User: The target comes from the dihydrolipoyllysine-residue acetyltransferase component of a bacterial pyruvate dehydrogenase complex: MKVEVLLPQWGMGMSEGTITSWLKKVGDRVQEDEPLAEIEAEKATQELESPAAGTLAEILVEEGQETKVRTVIAIIETD

The starting antibody Fv is: VH: EVQLVESGGGLVQPGGSLRLSCAASGYTISTHQMNWVRQAPGKGLEWMGWIHLGFSQTIYADSVKGRFTFSLDTSKSTAYLQMNSLRAEDTAVYYCARASDYHGLKYWGQGTLVTVSS VL: DIQMTQSPSSLSASVGDRVTITCKASQNVNSFLAWYQQKPGKAPKALIYSASRLQSGVPYRFSGSGSGTDFTLTISSLQPEDFATYYCQQYDSSPYTFGQGTKVEIK

Modelled complex:
């Protein structure tokens, strides 16, 4: 089963964010709430957490790309 | 694991003030929206707003704007709800709840009762 | 503000029944919809997030479906511990409004 990882909208008025680093690689096992990436948005940096337990199956947005909130940036394959 | 515990509820007269606390553990309190939700006796849930210290934003529901203030003390891992100019219709159980875009309000405290009565 | 309307407001059911509760949003909330269970004197408990995802530890007899404006919570075989009030909530945009609740009672 596939779970889409969206770039979250953490604050009102946040429209975009940049993935500054991926903390996991395709093929890694992840738990719910485990950090997947660091995101820079507006004037803050925050870790994006996995929405579900499973395997990181795809990374759709690479480091350094500015991306709109709620864009699918990764896929988690759940058991 | 994430735990939230409210305190500070009690009986207060109309026009009075009261400060509620929400002690948080298991995460860094500045990294997520902390929501306040209340429930009047026999009624449904009413969202009151949230604070996200990491993004320096606070959003209030219209029903409490101007009378209630949210704040965080990161050194104590505690969120505060300052209530001023209290009215009878503010009588409710008050909950703190942590949210994210993925999980809604996943973590809730057990609530604290505020009774506003002369 | 987005209004959330639940149907029915209350229902009576027997253990083993299939129960369906609906939630309608006044405008598109995509899949940013949660369901909560609340028993008397207790805090709400999260059941469903993202319209259809089970929270950890929630029994598989609970399921959520829908997107956009029309959402459904289903309990496939009602158990004694499921008699409670159920709320939907949109979290697409602030204010994060709740539905009015659906009370599920013993028939």

Where does it sit?

Reply: The structures and the direction of every binding change are computed, with no measurement to confirm them. Antibody residues carry HC (heavy chain) or LC (light chain) and are numbered sequentially along each chain; unprefixed residues are the target's.

CDR-H2 covers the W10 to M12 loop and the strands bearing A41, A44 and Q46. CDR-H3 reaches L6, P8, P51 and the acidic E32 and D33. The light chain meets V3, E32, P51 and R70.

User: Does the HC H52F candidate still hold onto the target as well as before?

Reply: Yes, and it is predicted to hold better, so it becomes the parent sequence. Both rings at this CDR-H2 position lie against W10. Phenylalanine is larger and less polar, which probably suits tryptophan's broad aromatic surface.

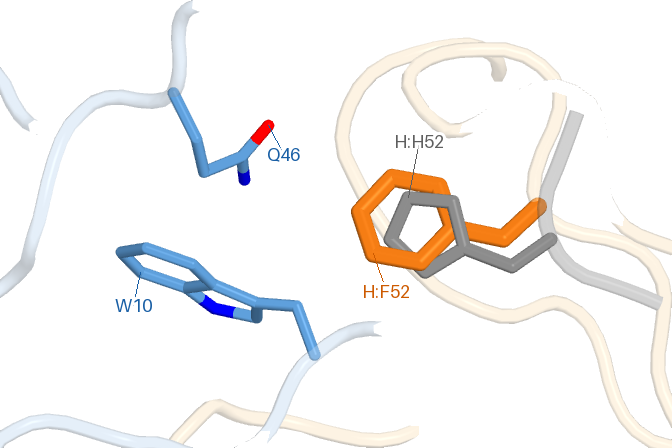
HC H52F beside W10 and Q46, with the old side chain gray, the new one orange and target residues blue. Only one of the repeated predictions is pictured each time, with dashes for its possible hydrogen bonds; the text counts only contacts that most of the models share.

User: Should I expect HC T31R, F52H, G54I and H103F to leave binding intact, or change it?

Reply: Change it, much for the worse by prediction, so the parent sequence stays. In CDR-H3, HC F103 still touches P51 but lacks the histidine's hydrogen bond to that backbone and its contact with E32. HC F52H also undoes the earlier gain, and both may contribute. HC R31 keeps the backbone bond to Q46, while HC I54 only grazes that strand.

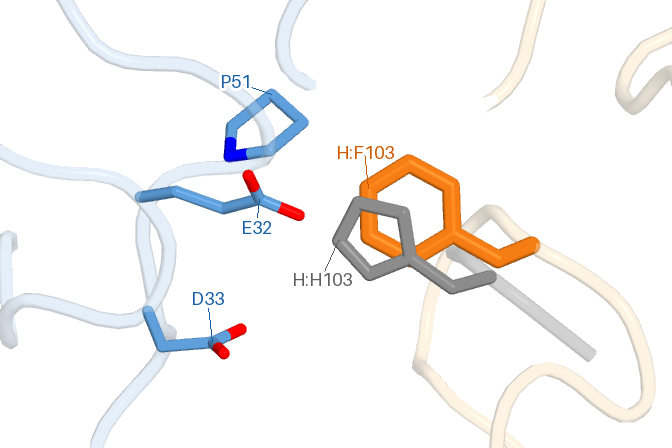
HC H103F with E32, D33 and P51.

User: Is it true that HC Q33N with LC N30F and D92G would leave binding unaffected?

Reply: No, predicted binding drops sharply. The shorter HC N33 in CDR-H1 loses the hydrogen bond to the W10 backbone. LC G92 in CDR-L3 keeps its backbone bond to R70 but has no carboxylate for the salt bridge. LC F30 now leans on R70, which apparently does not compensate.

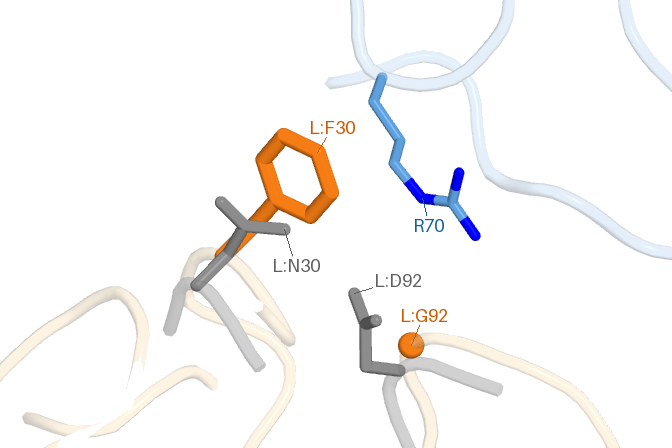
LC D92G and N30F around R70.

User: With HC S100F and Y107W plus LC S56N, does the candidate hold on as well?

Reply: No, it is expected to hold far less well. The enlarged CDR-H3 residues gain contacts, HC F100 with P51 and HC W107 with D33. However, HC D101 and Y102 lose their hydrogen bonds to the E49 and L6 backbones, suggesting that the bulk displaces the loop. LC N56 in CDR-L2 also gives up serine's bond to E32.

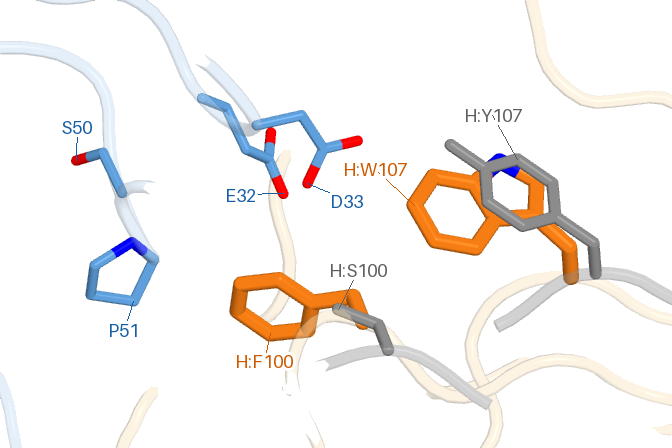
HC S100F and Y107W near E32, D33 and P51.

User: Should I expect HC F55D and Q57K with LC S56H to change binding?

Reply: Yes, the predicted change is much for the worse, and the antibody cannot be placed reliably. In the parent sequence, HC F55 nestles among W10, M14, A41, A44 and Q46, HC Q57 hydrogen-bonds to the M12 backbone, and LC S56 to E32. Aspartate plausibly suits that largely nonpolar patch poorly, though the new contacts are unknown.

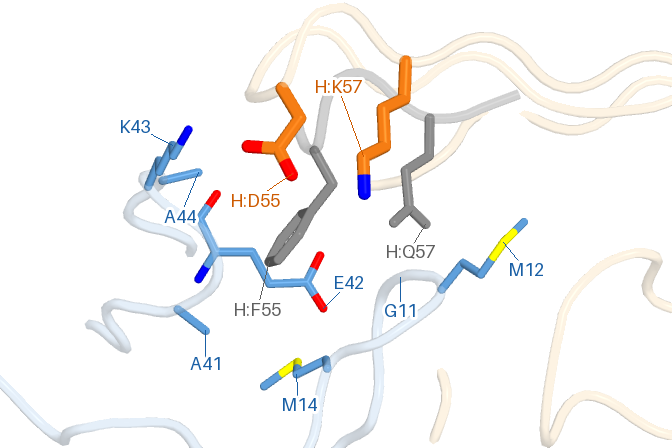
HC F55D and Q57K with G11, M12, M14, A41 and A44.

User: Would HC T31V, F52L and K106V with LC F32I leave binding unaffected?

Reply: No, computed binding falls steeply, again without a trustworthy pose. The candidate removes the HC F52 ring from W10, the LC F32 ring in CDR-L1 from R70, and the HC K106 charge that pairs with E32 and D33. Any of these losses could matter. HC T31 bonds to Q46 through its backbone, which valine could in principle also do.

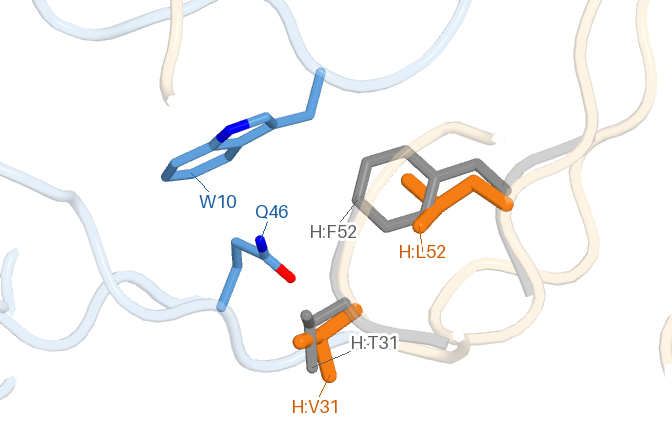
HC F52L and T31V near W10 and Q46, overlaid on the parent sequence's pose.

User: Does the candidate with HC F52L and Y102W plus LC Y91F hold on as well?

Reply: No, it is predicted to hold less well. HC L52 still meets W10, though without an aromatic ring. HC W102 keeps P51 and reaches V5 and L48, but loses P8 and the hydrogen bond to the L6 backbone, a possible cost. LC 91 hardly reaches R70 with either side chain.

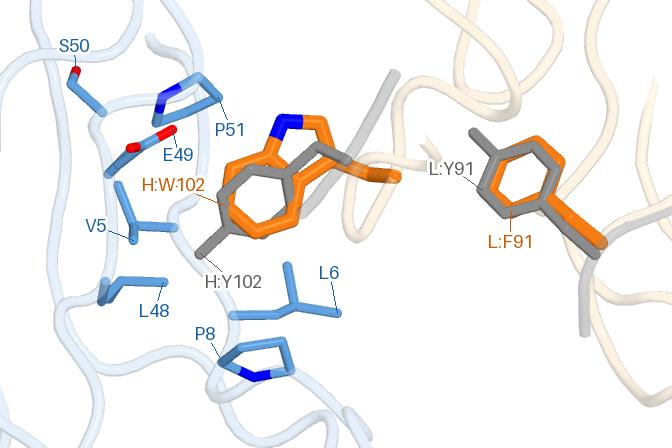
HC Y102W and LC Y91F with V5, L6, P8, L48 and P51.

User: Should I expect HC T31L and G54N with LC V29I to leave binding intact, or change it?

Reply: Change it, for the better in the prediction, and this becomes the parent sequence. Where glycine only brushes A44, HC N54 hydrogen-bonds to Q46 and the T45 backbone. A small amide suits an exposed strand, so this is the likeliest contributor, although it is not tested alone. HC L31 keeps the backbone bond to Q46, and LC 29 stays off the target.

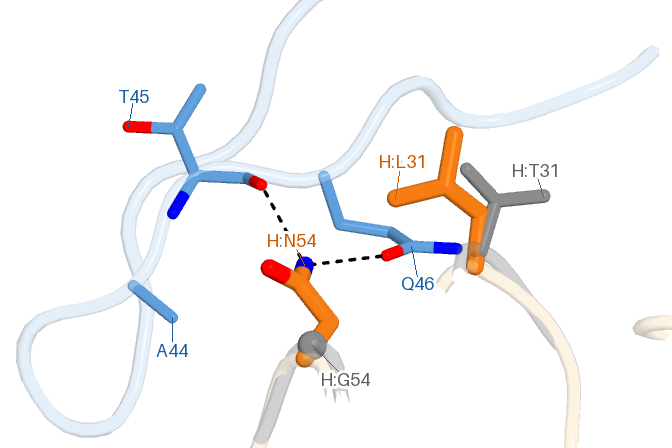
HC G54N and T31L beside A44, T45 and Q46.

User: Is it true that HC H32M with LC F32K, R53Q and D92Y would leave binding unaffected?

Reply: No, a large drop is predicted. LC K32 and Y92 both let go of R70, losing the ring contact, salt bridge and backbone bond, and lysine may be repelled by the arginine. LC Q53 no longer reaches V3. HC M32 settles against E49, seemingly a poor trade for so much of the light chain's grip.

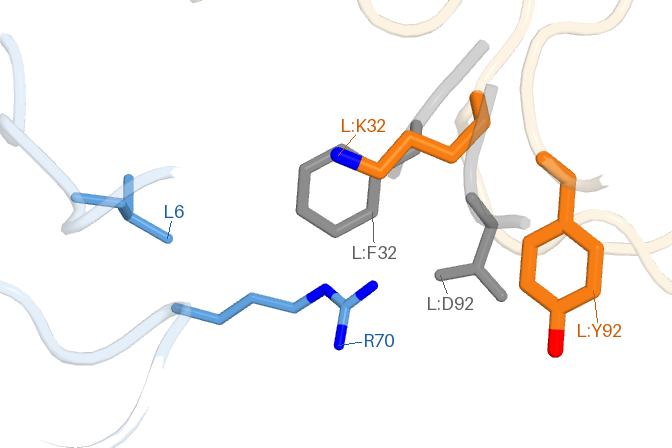
LC D92Y and F32K with L6 and R70.

User: Does the candidate with HC I59L, D101E and Y102L plus LC S56A still hold on as well?

Reply: No, its modelled hold is weaker. HC E101 keeps P8 but loses aspartate's hydrogen bonds to W10 and the E49 backbone, perhaps because it is too long. HC L102 touches L6 without bonding to its backbone, and leaves P8 and P51. LC A56 cannot hydrogen-bond to E32, while HC L59 still meets M12.

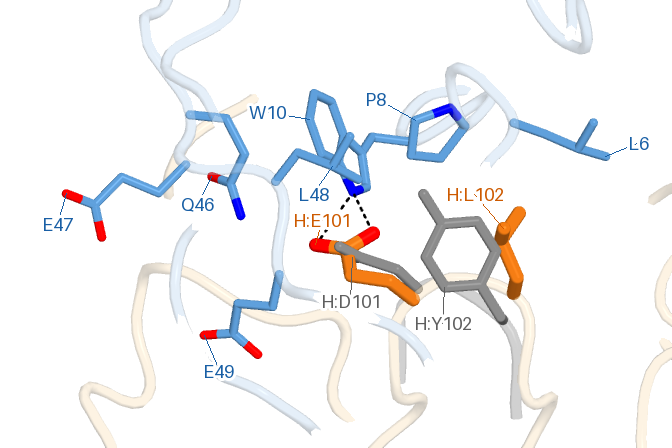
HC D101E and Y102L with L6, P8, W10 and E49.

User: Should I expect HC F52Y, F55Y and I59F with LC S94T to leave binding intact?

Reply: No, predicted binding is much worse. HC Y52 stays against W10 and hydrogen-bonds to Q46, while HC N54 loses its own bond to Q46. HC Y55 moves off A41 and Q46 and meets G11. The added hydroxyls may disturb a snug fit. HC F59 retains M12, which LC 94 only skims before and after.

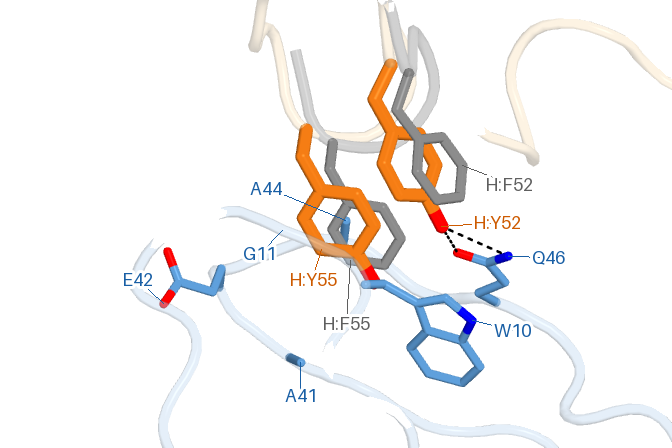
HC F55Y and F52Y among W10, G11, A41, A44 and Q46.

User: Would HC F52Q, Q57M and Y102N with LC R53W leave binding unaffected?

Reply: No, it is expected to fall a long way. HC Q52 bonds to Q46 but abandons W10. HC M57 still covers G11 and M12 without the backbone hydrogen bond, and HC N102 has only glancing contacts in place of tyrosine's hold on L6, P8 and P51. LC W53 spreads over M1, K2 and V3, apparently without offsetting those losses.

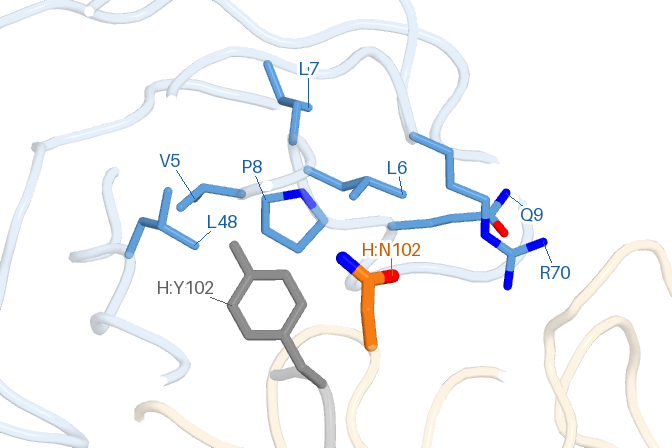
HC Y102N with V5, L6, P8 and R70.

User: Does the candidate with HC Y102H plus LC R53I, Q55E and S94N hold on as well as before?

Reply: Yes, and better by prediction, making it the parent sequence. HC H102 trades P8 for V5 but keeps P51 and the bond to the L6 backbone, which tryptophan, leucine and asparagine all lose. LC I53 offers a nonpolar side chain to M1 and V3, and LC Y49 now rests against P51. LC E55 sits near the like-charged E32, which is unlikely to help, and LC N94 only skims M12. No single substitution can be credited.

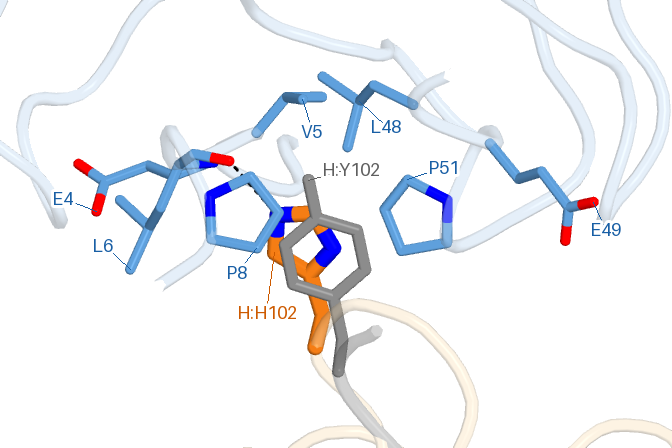
HC Y102H with V5, L6, P8 and P51.

User: Should I expect LC Y49L to leave binding intact, or change it?

Reply: Change it, for the worse in the model, so the parent sequence stands. This framework tyrosine lies against P51 and hydrogen-bonds to its backbone, whereas leucine makes no lasting contact. HC H102 also slips off V5 and P51, suggesting that the tyrosine helps seat CDR-H3.

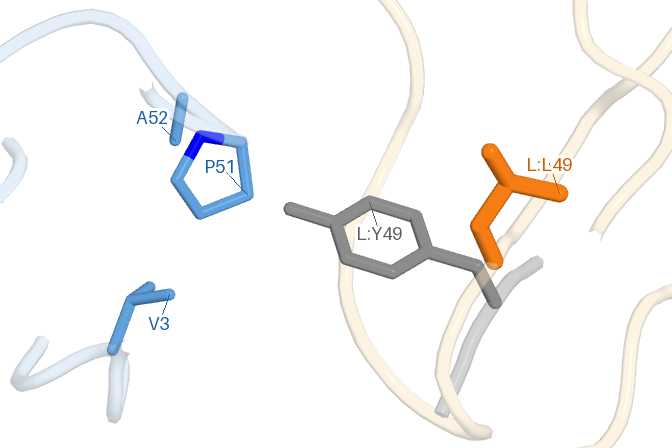
LC Y49L near V3, P51 and A52.

User: Is it true that HC F52Y and Q57I with LC F32D and I53W would leave binding unaffected?

Reply: No, predicted binding drops heavily, and no dependable pose emerges. The substitutions alter residues that meet W10 and Q46, the M12 backbone, L6 and R70, and M1 and V3, respectively. Isoleucine has no side-chain hydrogen bond to offer and aspartate lacks the ring, but the cause cannot be pinned down.

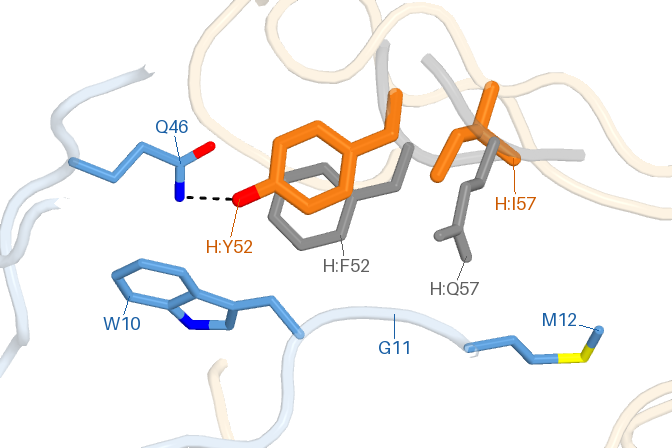
HC F52Y and Q57I with W10, G11, M12 and Q46.

User: Which design comes out best, and what does this target want?

Reply: The best carries HC T31L, H52F, G54N and Y102H with LC V29I, R53I, Q55E and S94N. It has a confidently modelled interface and is predicted to bind far better than the start: VH: EVQLVESGGGLVQPGGSLRLSCAASGYTISLHQMNWVRQAPGKGLEWMGWIFLNFSQTIYADSVKGRFTFSLDTSKSTAYLQMNSLRAEDTAVYYCARASDHHGLKYWGQGTLVTVSS VL: DIQMTQSPSSLSASVGDRVTITCKASQNINSFLAWYQQKPGKAPKALIYSASILESGVPYRFSGSGSGTDFTLTISSLQPEDFATYYCQQYDSNPYTFGQGTKVEIK

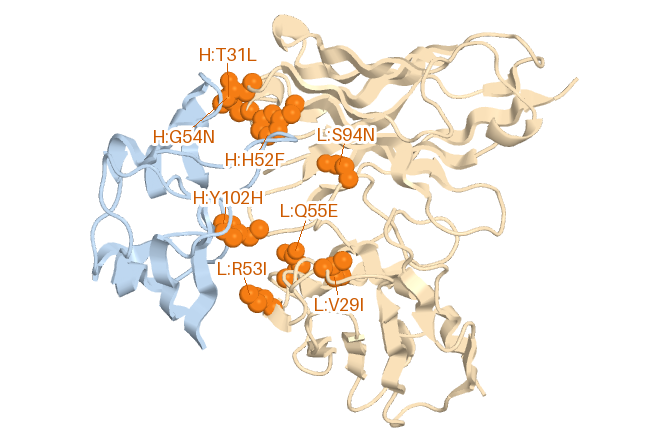
The final complex, with the target pale blue, the antibody pale orange and side chains that differ from the start as orange spheres.

The predictions favor phenylalanines at HC 52 and 55 around W10, and amides at HC 54 and 57 to bond with T45, Q46 and M12. In CDR-H3 they favor the short HC D101 by W10 and E49, a ring such as histidine at HC 102 that bonds to the L6 backbone, HC H103 at P51, and a positive HC K106 facing E32 and D33. On the light chain they favor LC Y49 at P51, LC I53 by M1 and V3, and the LC F32 ring with an acidic LC D92 at R70.

They disfavor polar replacements around W10, extra bulk in CDR-H3, and trading hydrogen bonds or salt bridges for nonpolar contact. Only HC H52F and LC Y49L are tested alone, so the other preferences are inferences from grouped substitutions.